Student: How does a nanobody hold a site made mostly of small or nonpolar side chains, exposed backbone and a few acids? The target is an ABM domain-containing protein from Ciceribacter.

Target: MEKAYELVVYDVADRESAIAARESIKAILSTFPGYLGWRTLAAADGSAKLADMVTWRSLDDAKSAAKKVESDPAFAPFMAHVAGINLMGHFSEV

Starting nanobody, numbered sequentially: QVQLQESGGGLVQAGGSLRLSCAASGSTIANYWVGWYRQAPGKQREFVAISSSGSTYYAGSVKGRFTISRDNAKNTVYLQMNSLEPEDTAVYYCNVMIDFEIYWGQGTQVTVSA

Folding the sequences together gives this model.
Amino acid sequence: MEKAYELVVYDVADRESAIAARESIKAILSTFPGYLGWRTLAAADGSAKLADMVTWRSLDDAKSAAKKVESDPAFAPFMAHVAGINLMGHFSEV
Amino acid sequence: QVQLQESGGGLVQAGGSLRLSCAASGSTIANYWVGWYRQAPGKQREFVAISSSGSTYYAGSVKGRFTISRDNAKNTVYLQMNSLEPEDTAVYYCNVMIDFEIYWGQGTQVTVSA
């Protein structure tokens, strides 16, 4: 099965609050079919920009998870912090 | 192109009410995250309310006073603001997340006088 690496880079309203909100949804995301892991990052220059690398068992699992996140109310506390998406994409290891 | 236009702002006395509208064009907003945010002079933009299909979530400072709602037929989201306080004075913005892209309106001014 070919793993999918989901990369998201985004601006947040408040750096510290957004990091805390992201932590609050980790348990929920880990229950999604095909979830393998989540590397959580914040801009090294201290700006209000975060990044995620989420690893999925397959591209189909990653796409299904993305669709659920767009509607699942459990993500509302996190989505409230997101001000702009700079990058969202799925990648394979080469 | 997705565009959002806020309206309904104005001057109101403390204790009063206003209803803001956010009309969307270029895409339906049904089934997507839509939100209201505000920015007071000299402050960072802050979260007010967010809605997805079937759910709402509010900032603690507005909970019980503000209500987000939708009219999907008009492709419009609303913010009903009751029991307004001077601290609610700000430019109010709506946004929508469609396919992991966030679109912002240009804002509408709300001024609450003591």

Tutor: Nonpolar surfaces need a close fit, and buried polar groups need partners. Every structure and outcome here is a computed prediction, not a measurement. We compare each mutant with the template, the best design so far.

Student: The binder's Phe100, in CDR3, touches the target's Ala66, Glu70 and Met88. Could F100V cost it some grip?

Tutor: Yes, the predicted grip loosens sharply, and no reliable pose emerges. Valine is probably too short to span that patch.

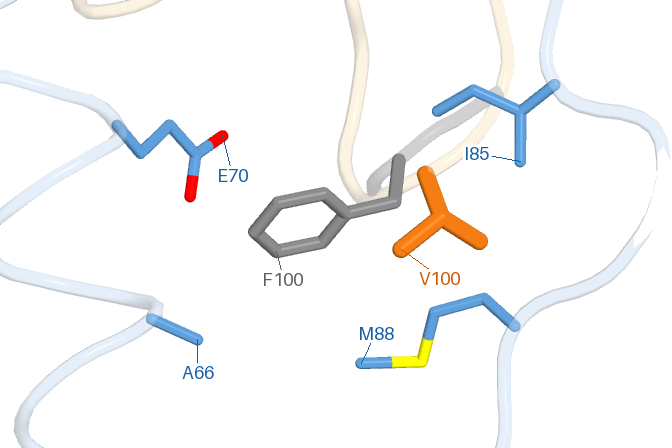
F100V near the target's Ala66, Glu70, Ile85 and Met88, with the old side chain gray, the new orange and the target blue. The close-ups each come from a single predicted structure, whose polar contacts are dashed; a bond that most other predictions lack is treated as absent in the text.

Student: In CDR2, Ser55 meets the target's Pro73, and Tyr57 covers its Ala76, Pro77 and Ala80. True or false: with S55L and Y57A, binding weakens.

Tutor: True, predicted binding is far weaker and the placement uncertain. Losing the ring may uncover the helix, though leucine could also crowd it.

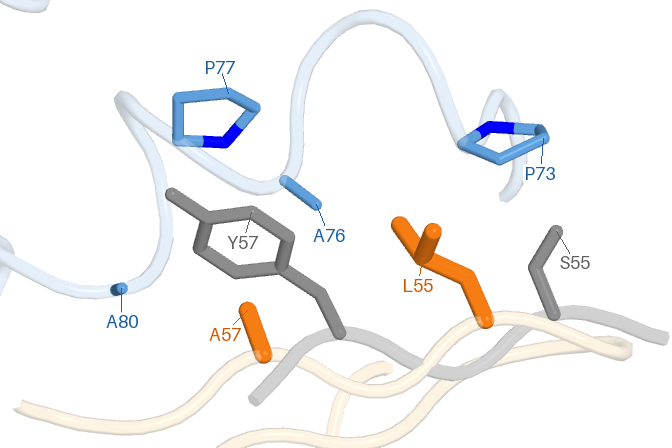
S55L and Y57A beside the target's Pro73, Ala76, Pro77 and Ala80.

Student: Say whether S55N alone, at that Pro73 contact, raises binding.

Tutor: It doesn't; predicted binding falls, with no dependable pose. Perhaps only a small residue fits there.

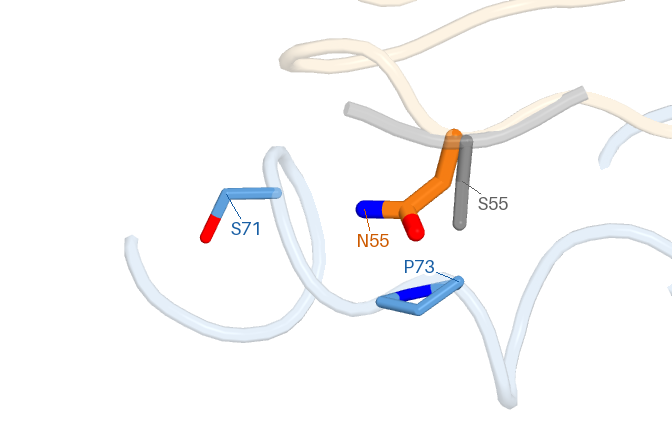
S55N near the target's Ser71 and Pro73.

Student: Ser52, in CDR2, hydrogen-bonds to the backbone of the target's Ser71. Is binding preserved, improved or reduced by S52L?

Tutor: Improved, in the prediction. Leucine lies against the target's Ser71, Asp72 and Pro73, and that packing apparently outweighs the lost bond. This becomes the template.

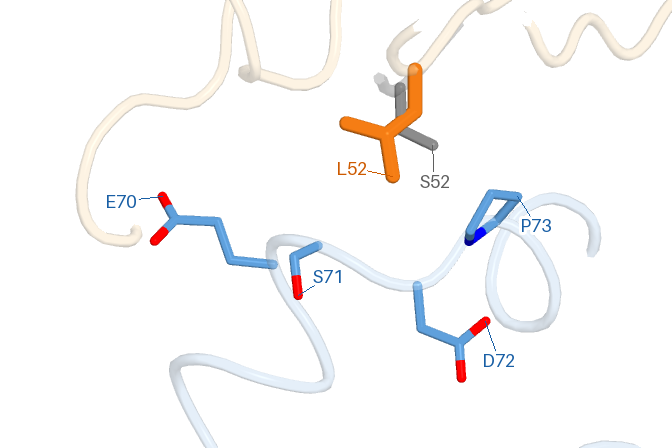
S52L with the target's Glu70 through Pro73.

Student: L52D replaces that leucine, while I102A shortens a CDR3 residue touching the target's Val82 through Ile85. Is their effect on affinity positive, negative or null?

Tutor: Strongly negative, as modelled, with no convincing pose. Aspartate might repel the target's Asp72, and alanine might leave a gap; either could be responsible.

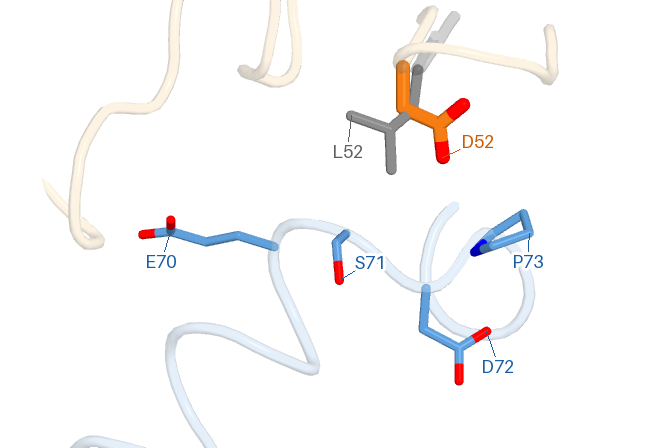
L52D with the target's Glu70 through Pro73.

Student: Phe100 now touches the target's Ala66, Ile85 and Met88, and Ile102 still covers that stretch. Is the binder improved by F100P with I102R?

Tutor: It appears not; predicted binding worsens greatly and the docking is uncertain. Proline removes the aromatic ring and arginine brings charge to a nonpolar patch, both plausible penalties.

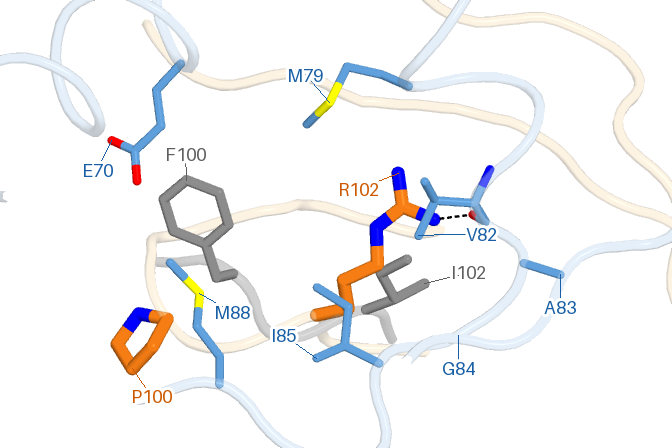
F100P and I102R near the target's Glu70, Met79, Val82 through Ile85, and Met88.

Student: The binder's Asp99 makes a backbone hydrogen bond to the target's Glu70, with their negative charges close. Could D99N, plus F100W at the Ala66 and Met88 patch, loosen the grip?

Tutor: No, the predicted grip tightens, so both enter the template. Asn99 keeps the bond without the charge. Trp100 touches the target's Ala66, Val69, Glu70 and Met88, and its backbone also bonds to Glu70. Broader coverage may help, but the credit can't be divided.

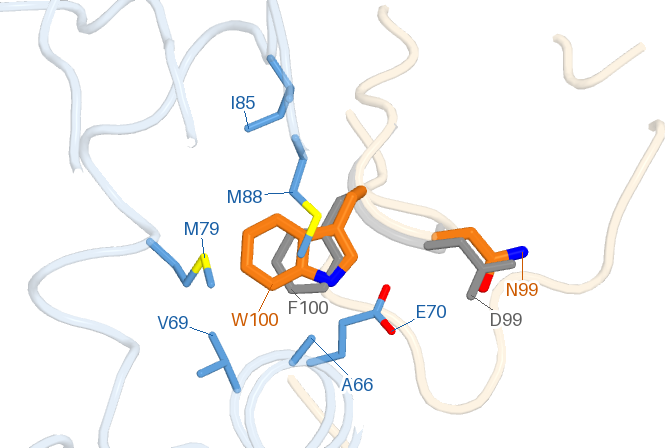
D99N and F100W near the target's Ala66, Val69, Glu70, Met79, Ile85 and Met88.

Student: Trp33, in CDR1, bonds to the target's backbone at Val69 and Glu70 and touches Glu70, Asp72, Pro73, Phe75, Ala76 and Met79. Met97, in CDR3, also meets Met79. True or false: W33F with M97F weakens binding.

Tutor: False; predicted binding is better, and both carry forward. Phe33 gives up the hydrogen bonds and Asp72 but keeps the other packing, while Phe97 reaches the target's Glu70, Met79 and Ile85. The two rings may fill this space better together.

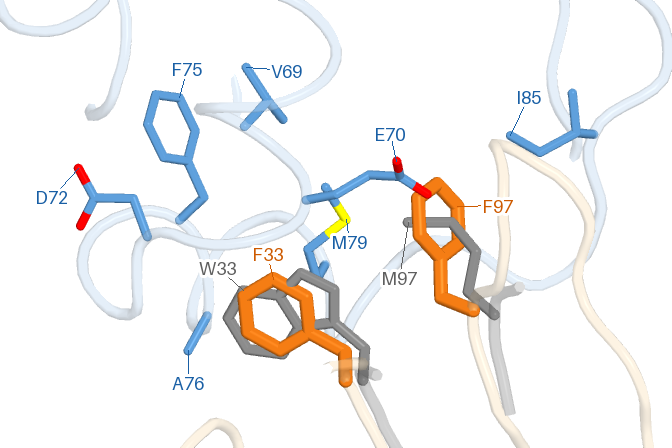
W33F and M97F among the target's Val69, Glu70, Asp72, Phe75, Ala76, Met79 and Ile85.

Student: Asn99 holds that backbone bond to the target's Glu70. Say whether N99P raises binding.

Tutor: It doesn't; it lowers predicted binding. Proline, which has no backbone NH, merely touches Glu70. Neighboring Trp100 also loses its hydrogen bonds to the target's Ala66 and Glu70, suggesting that the loop shifts.

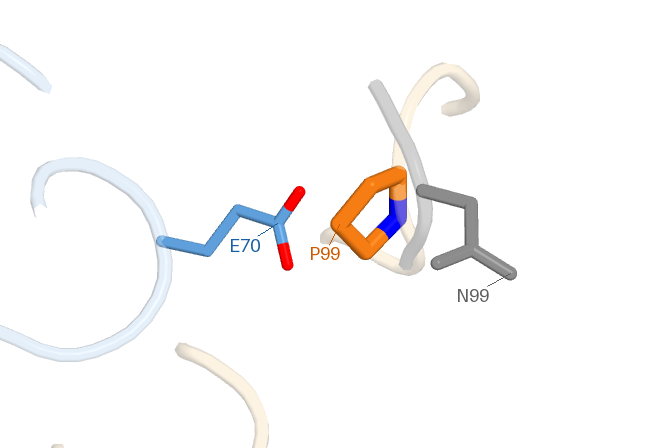
N99P beside the target's Glu70.

Student: Leu52 rests on the target's Ser71 through Pro73. Trp100 now spans its Val8, Ala66, Val69, Glu70 and Met88. Is binding preserved, improved or reduced by L52Q with W100Q?

Tutor: Greatly reduced, by prediction. Gln52 gains a bond to the target's Glu70 backbone, but Gln100 retains only Met88 and its own backbone bond to Glu70. Lost nonpolar coverage is the likely cost, though neither change is isolated.

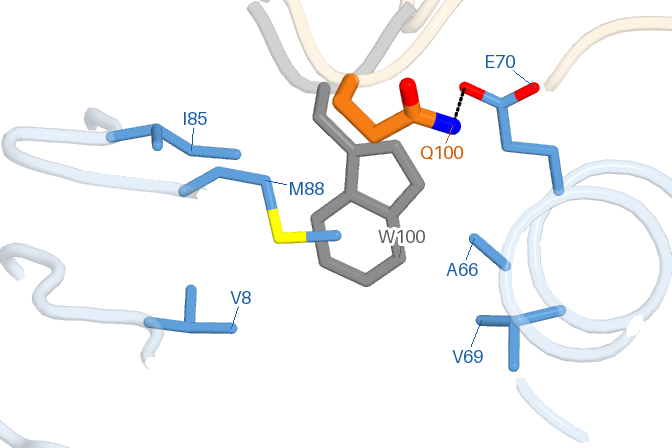
W100Q near the target's Val8, Ala66, Val69, Glu70, Ile85 and Met88.

Student: Take that same leucine and the asparagine bonded to the target's Glu70. Is the effect of L52G with N99R positive, negative or null?

Tutor: Negative for predicted affinity. Gly52 makes no lasting contact, and Arg99 keeps the backbone bond without adding a salt bridge. The missing leucine contacts may explain the decline.

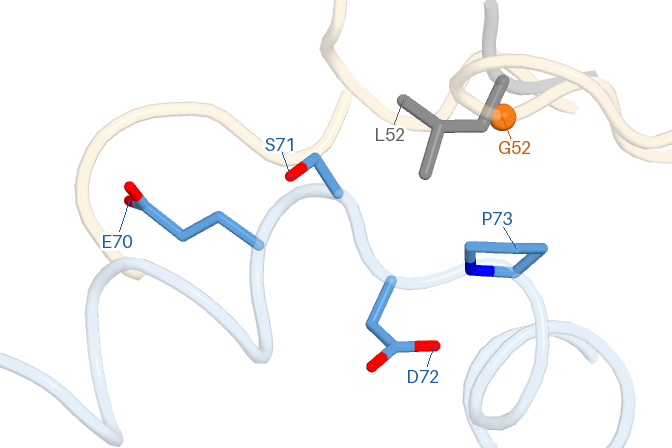
L52G with the target's Glu70 through Pro73.

Student: Tyr57 covers the target's Ala76, Pro77 and Ala80, while Ile98, in CDR3, grazes its Glu70. Is the binder improved by Y57I with I98Y?

Tutor: It appears not; modelled binding worsens. Ile57 misses Ala80, and Tyr98 finds no consistent partner. A flat ring may cover the helix better, though position 98 could also matter.

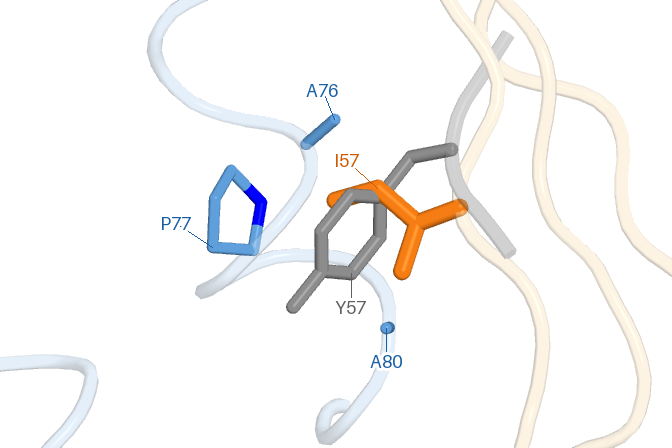
Y57I beside the target's Ala76, Pro77 and Ala80.

Student: Tyr32, in CDR1, currently has no lasting target contact, and Leu52 still lies along Ser71 through Pro73. Could Y32R with L52V cost some grip?

Tutor: No, the computed grip tightens, giving a new template. Arg32 only brushes the target's Glu70, and Val52 keeps Ser71 and Pro73. The binder's Phe33 now touches Ser71, and its Ser53 bonds to that residue's backbone. Valine may let the loop settle closer, or arginine may add electrostatic attraction.

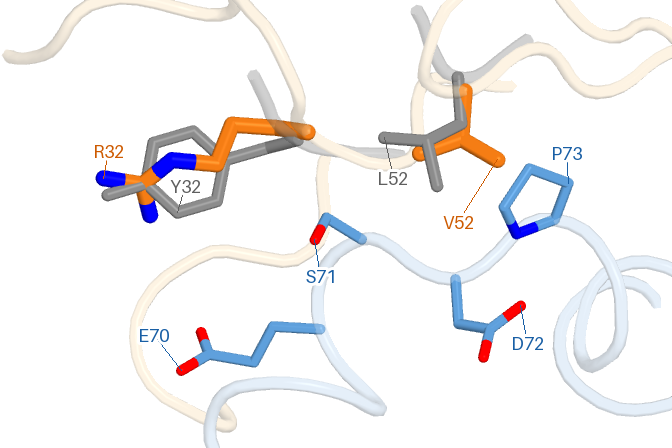
Y32R and L52V near the target's Glu70 through Pro73.

Student: Tyr57 now touches the target's Ala76 and Pro77, and Phe97 its Glu70, Met79 and Ile85. True or false: Y57K with F97D weakens binding.

Tutor: True, predicted binding drops steeply, without a trustworthy pose. Both changes put charges against largely nonpolar surface, which is probably costly.

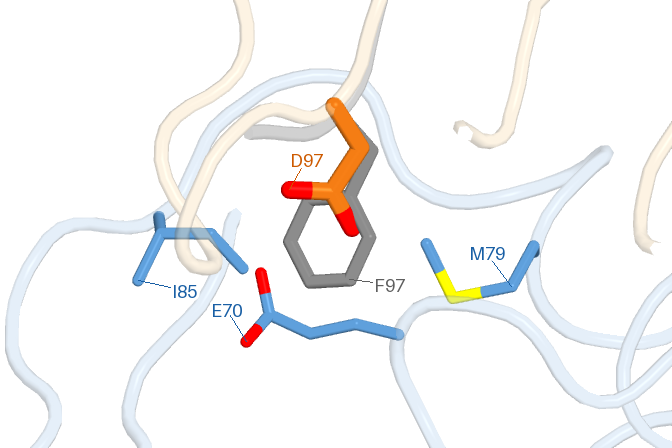
F97D, overlaid on the earlier design's pose, near the target's Glu70, Met79 and Ile85.

Student: Say whether replacing those same rings through Y57K and F97S raises binding.

Tutor: It doesn't; predicted binding is far lower, and the pose is again unresolved. So the charge at 97 can't be the whole explanation. Lys57, the loss of Phe97, or both may be responsible.

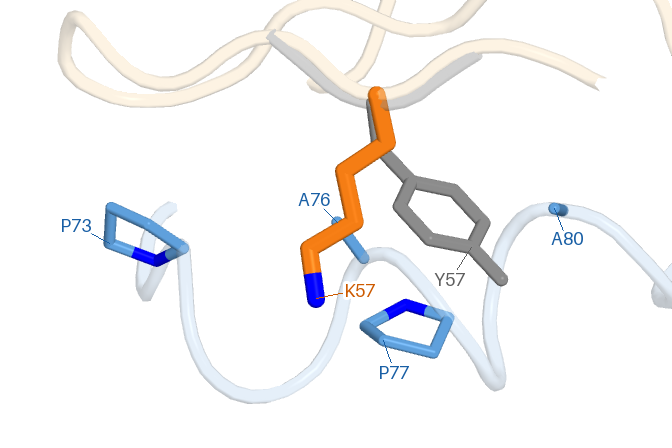
Y57K, overlaid on the earlier design's pose, near the target's Pro73, Ala76, Pro77 and Ala80.

Student: Gly54, in CDR2, has no regular target contact, and Asn99 still bonds to the target's Glu70. Is binding preserved, improved or reduced by G54T with N99E?

Tutor: Roughly preserved, as predicted, so the template stays. Thr54 makes no lasting contact and Glu99 keeps the backbone bond, although the binder's Ser53 loses its bond to the target's Ser71. An acid seems tolerable at 99, suggesting that the backbone matters more than the charge.

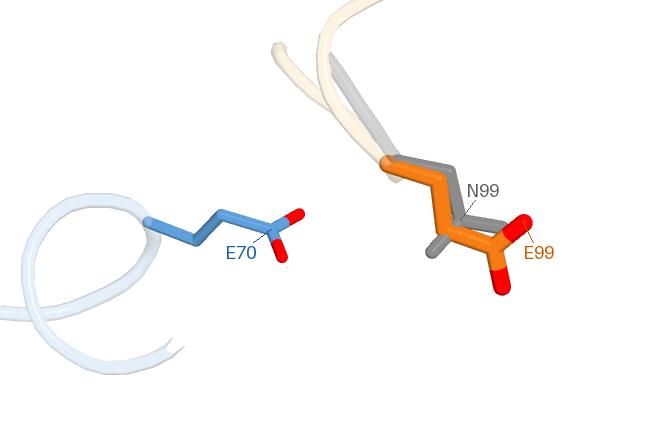
N99E beside the target's Glu70.

Student: Which design is best overall?

Tutor: The one carrying Y32R, W33F, S52V, M97F, D99N and F100W. Its interface is confidently modelled, and its predicted binding is far better than the starting nanobody's.

Final sequence: QVQLQESGGGLVQAGGSLRLSCAASGSTIANRFVGWYRQAPGKQREFVAISVSGSTYYAGSVKGRFTISRDNAKNTVYLQMNSLEPEDTAVYYCNVFINWEIYWGQGTQVTVSA

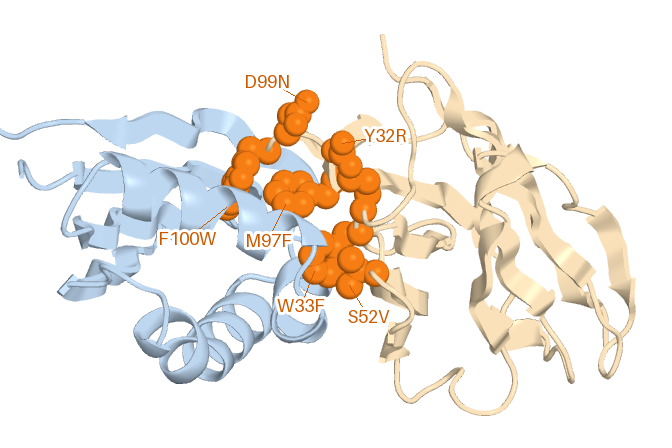
The final complex, with the target pale blue, the binder pale orange and side chains that differ from the start as orange spheres.

Student: What does this target want from a binder?

Tutor: The predictions favor broad nonpolar coverage. That means a large aromatic at binder position 100, over the target's Ala66, Val69 and Met88, and phenylalanines at 33 and 97, around its Met79. They favor keeping Tyr57 over the target's Ala76 and Pro77, and Ile102 along its Val82 through Ile85. Beside its Pro73, they prefer valine or leucine at 52 and a small serine at 55.

Backbone hydrogen bonds complete the interface: binder position 99 uses its own backbone to reach Glu70, while Ser53 and the framework's Tyr37 and Trp104 bond to the target's backbone at Ser71, Ala80 and Ala83.

The predictions argue against proline at 99, and against trading the nonpolar anchors for tiny, polar or charged residues. Much of this comes from paired changes, so the overall pattern is firmer than the case for any one residue.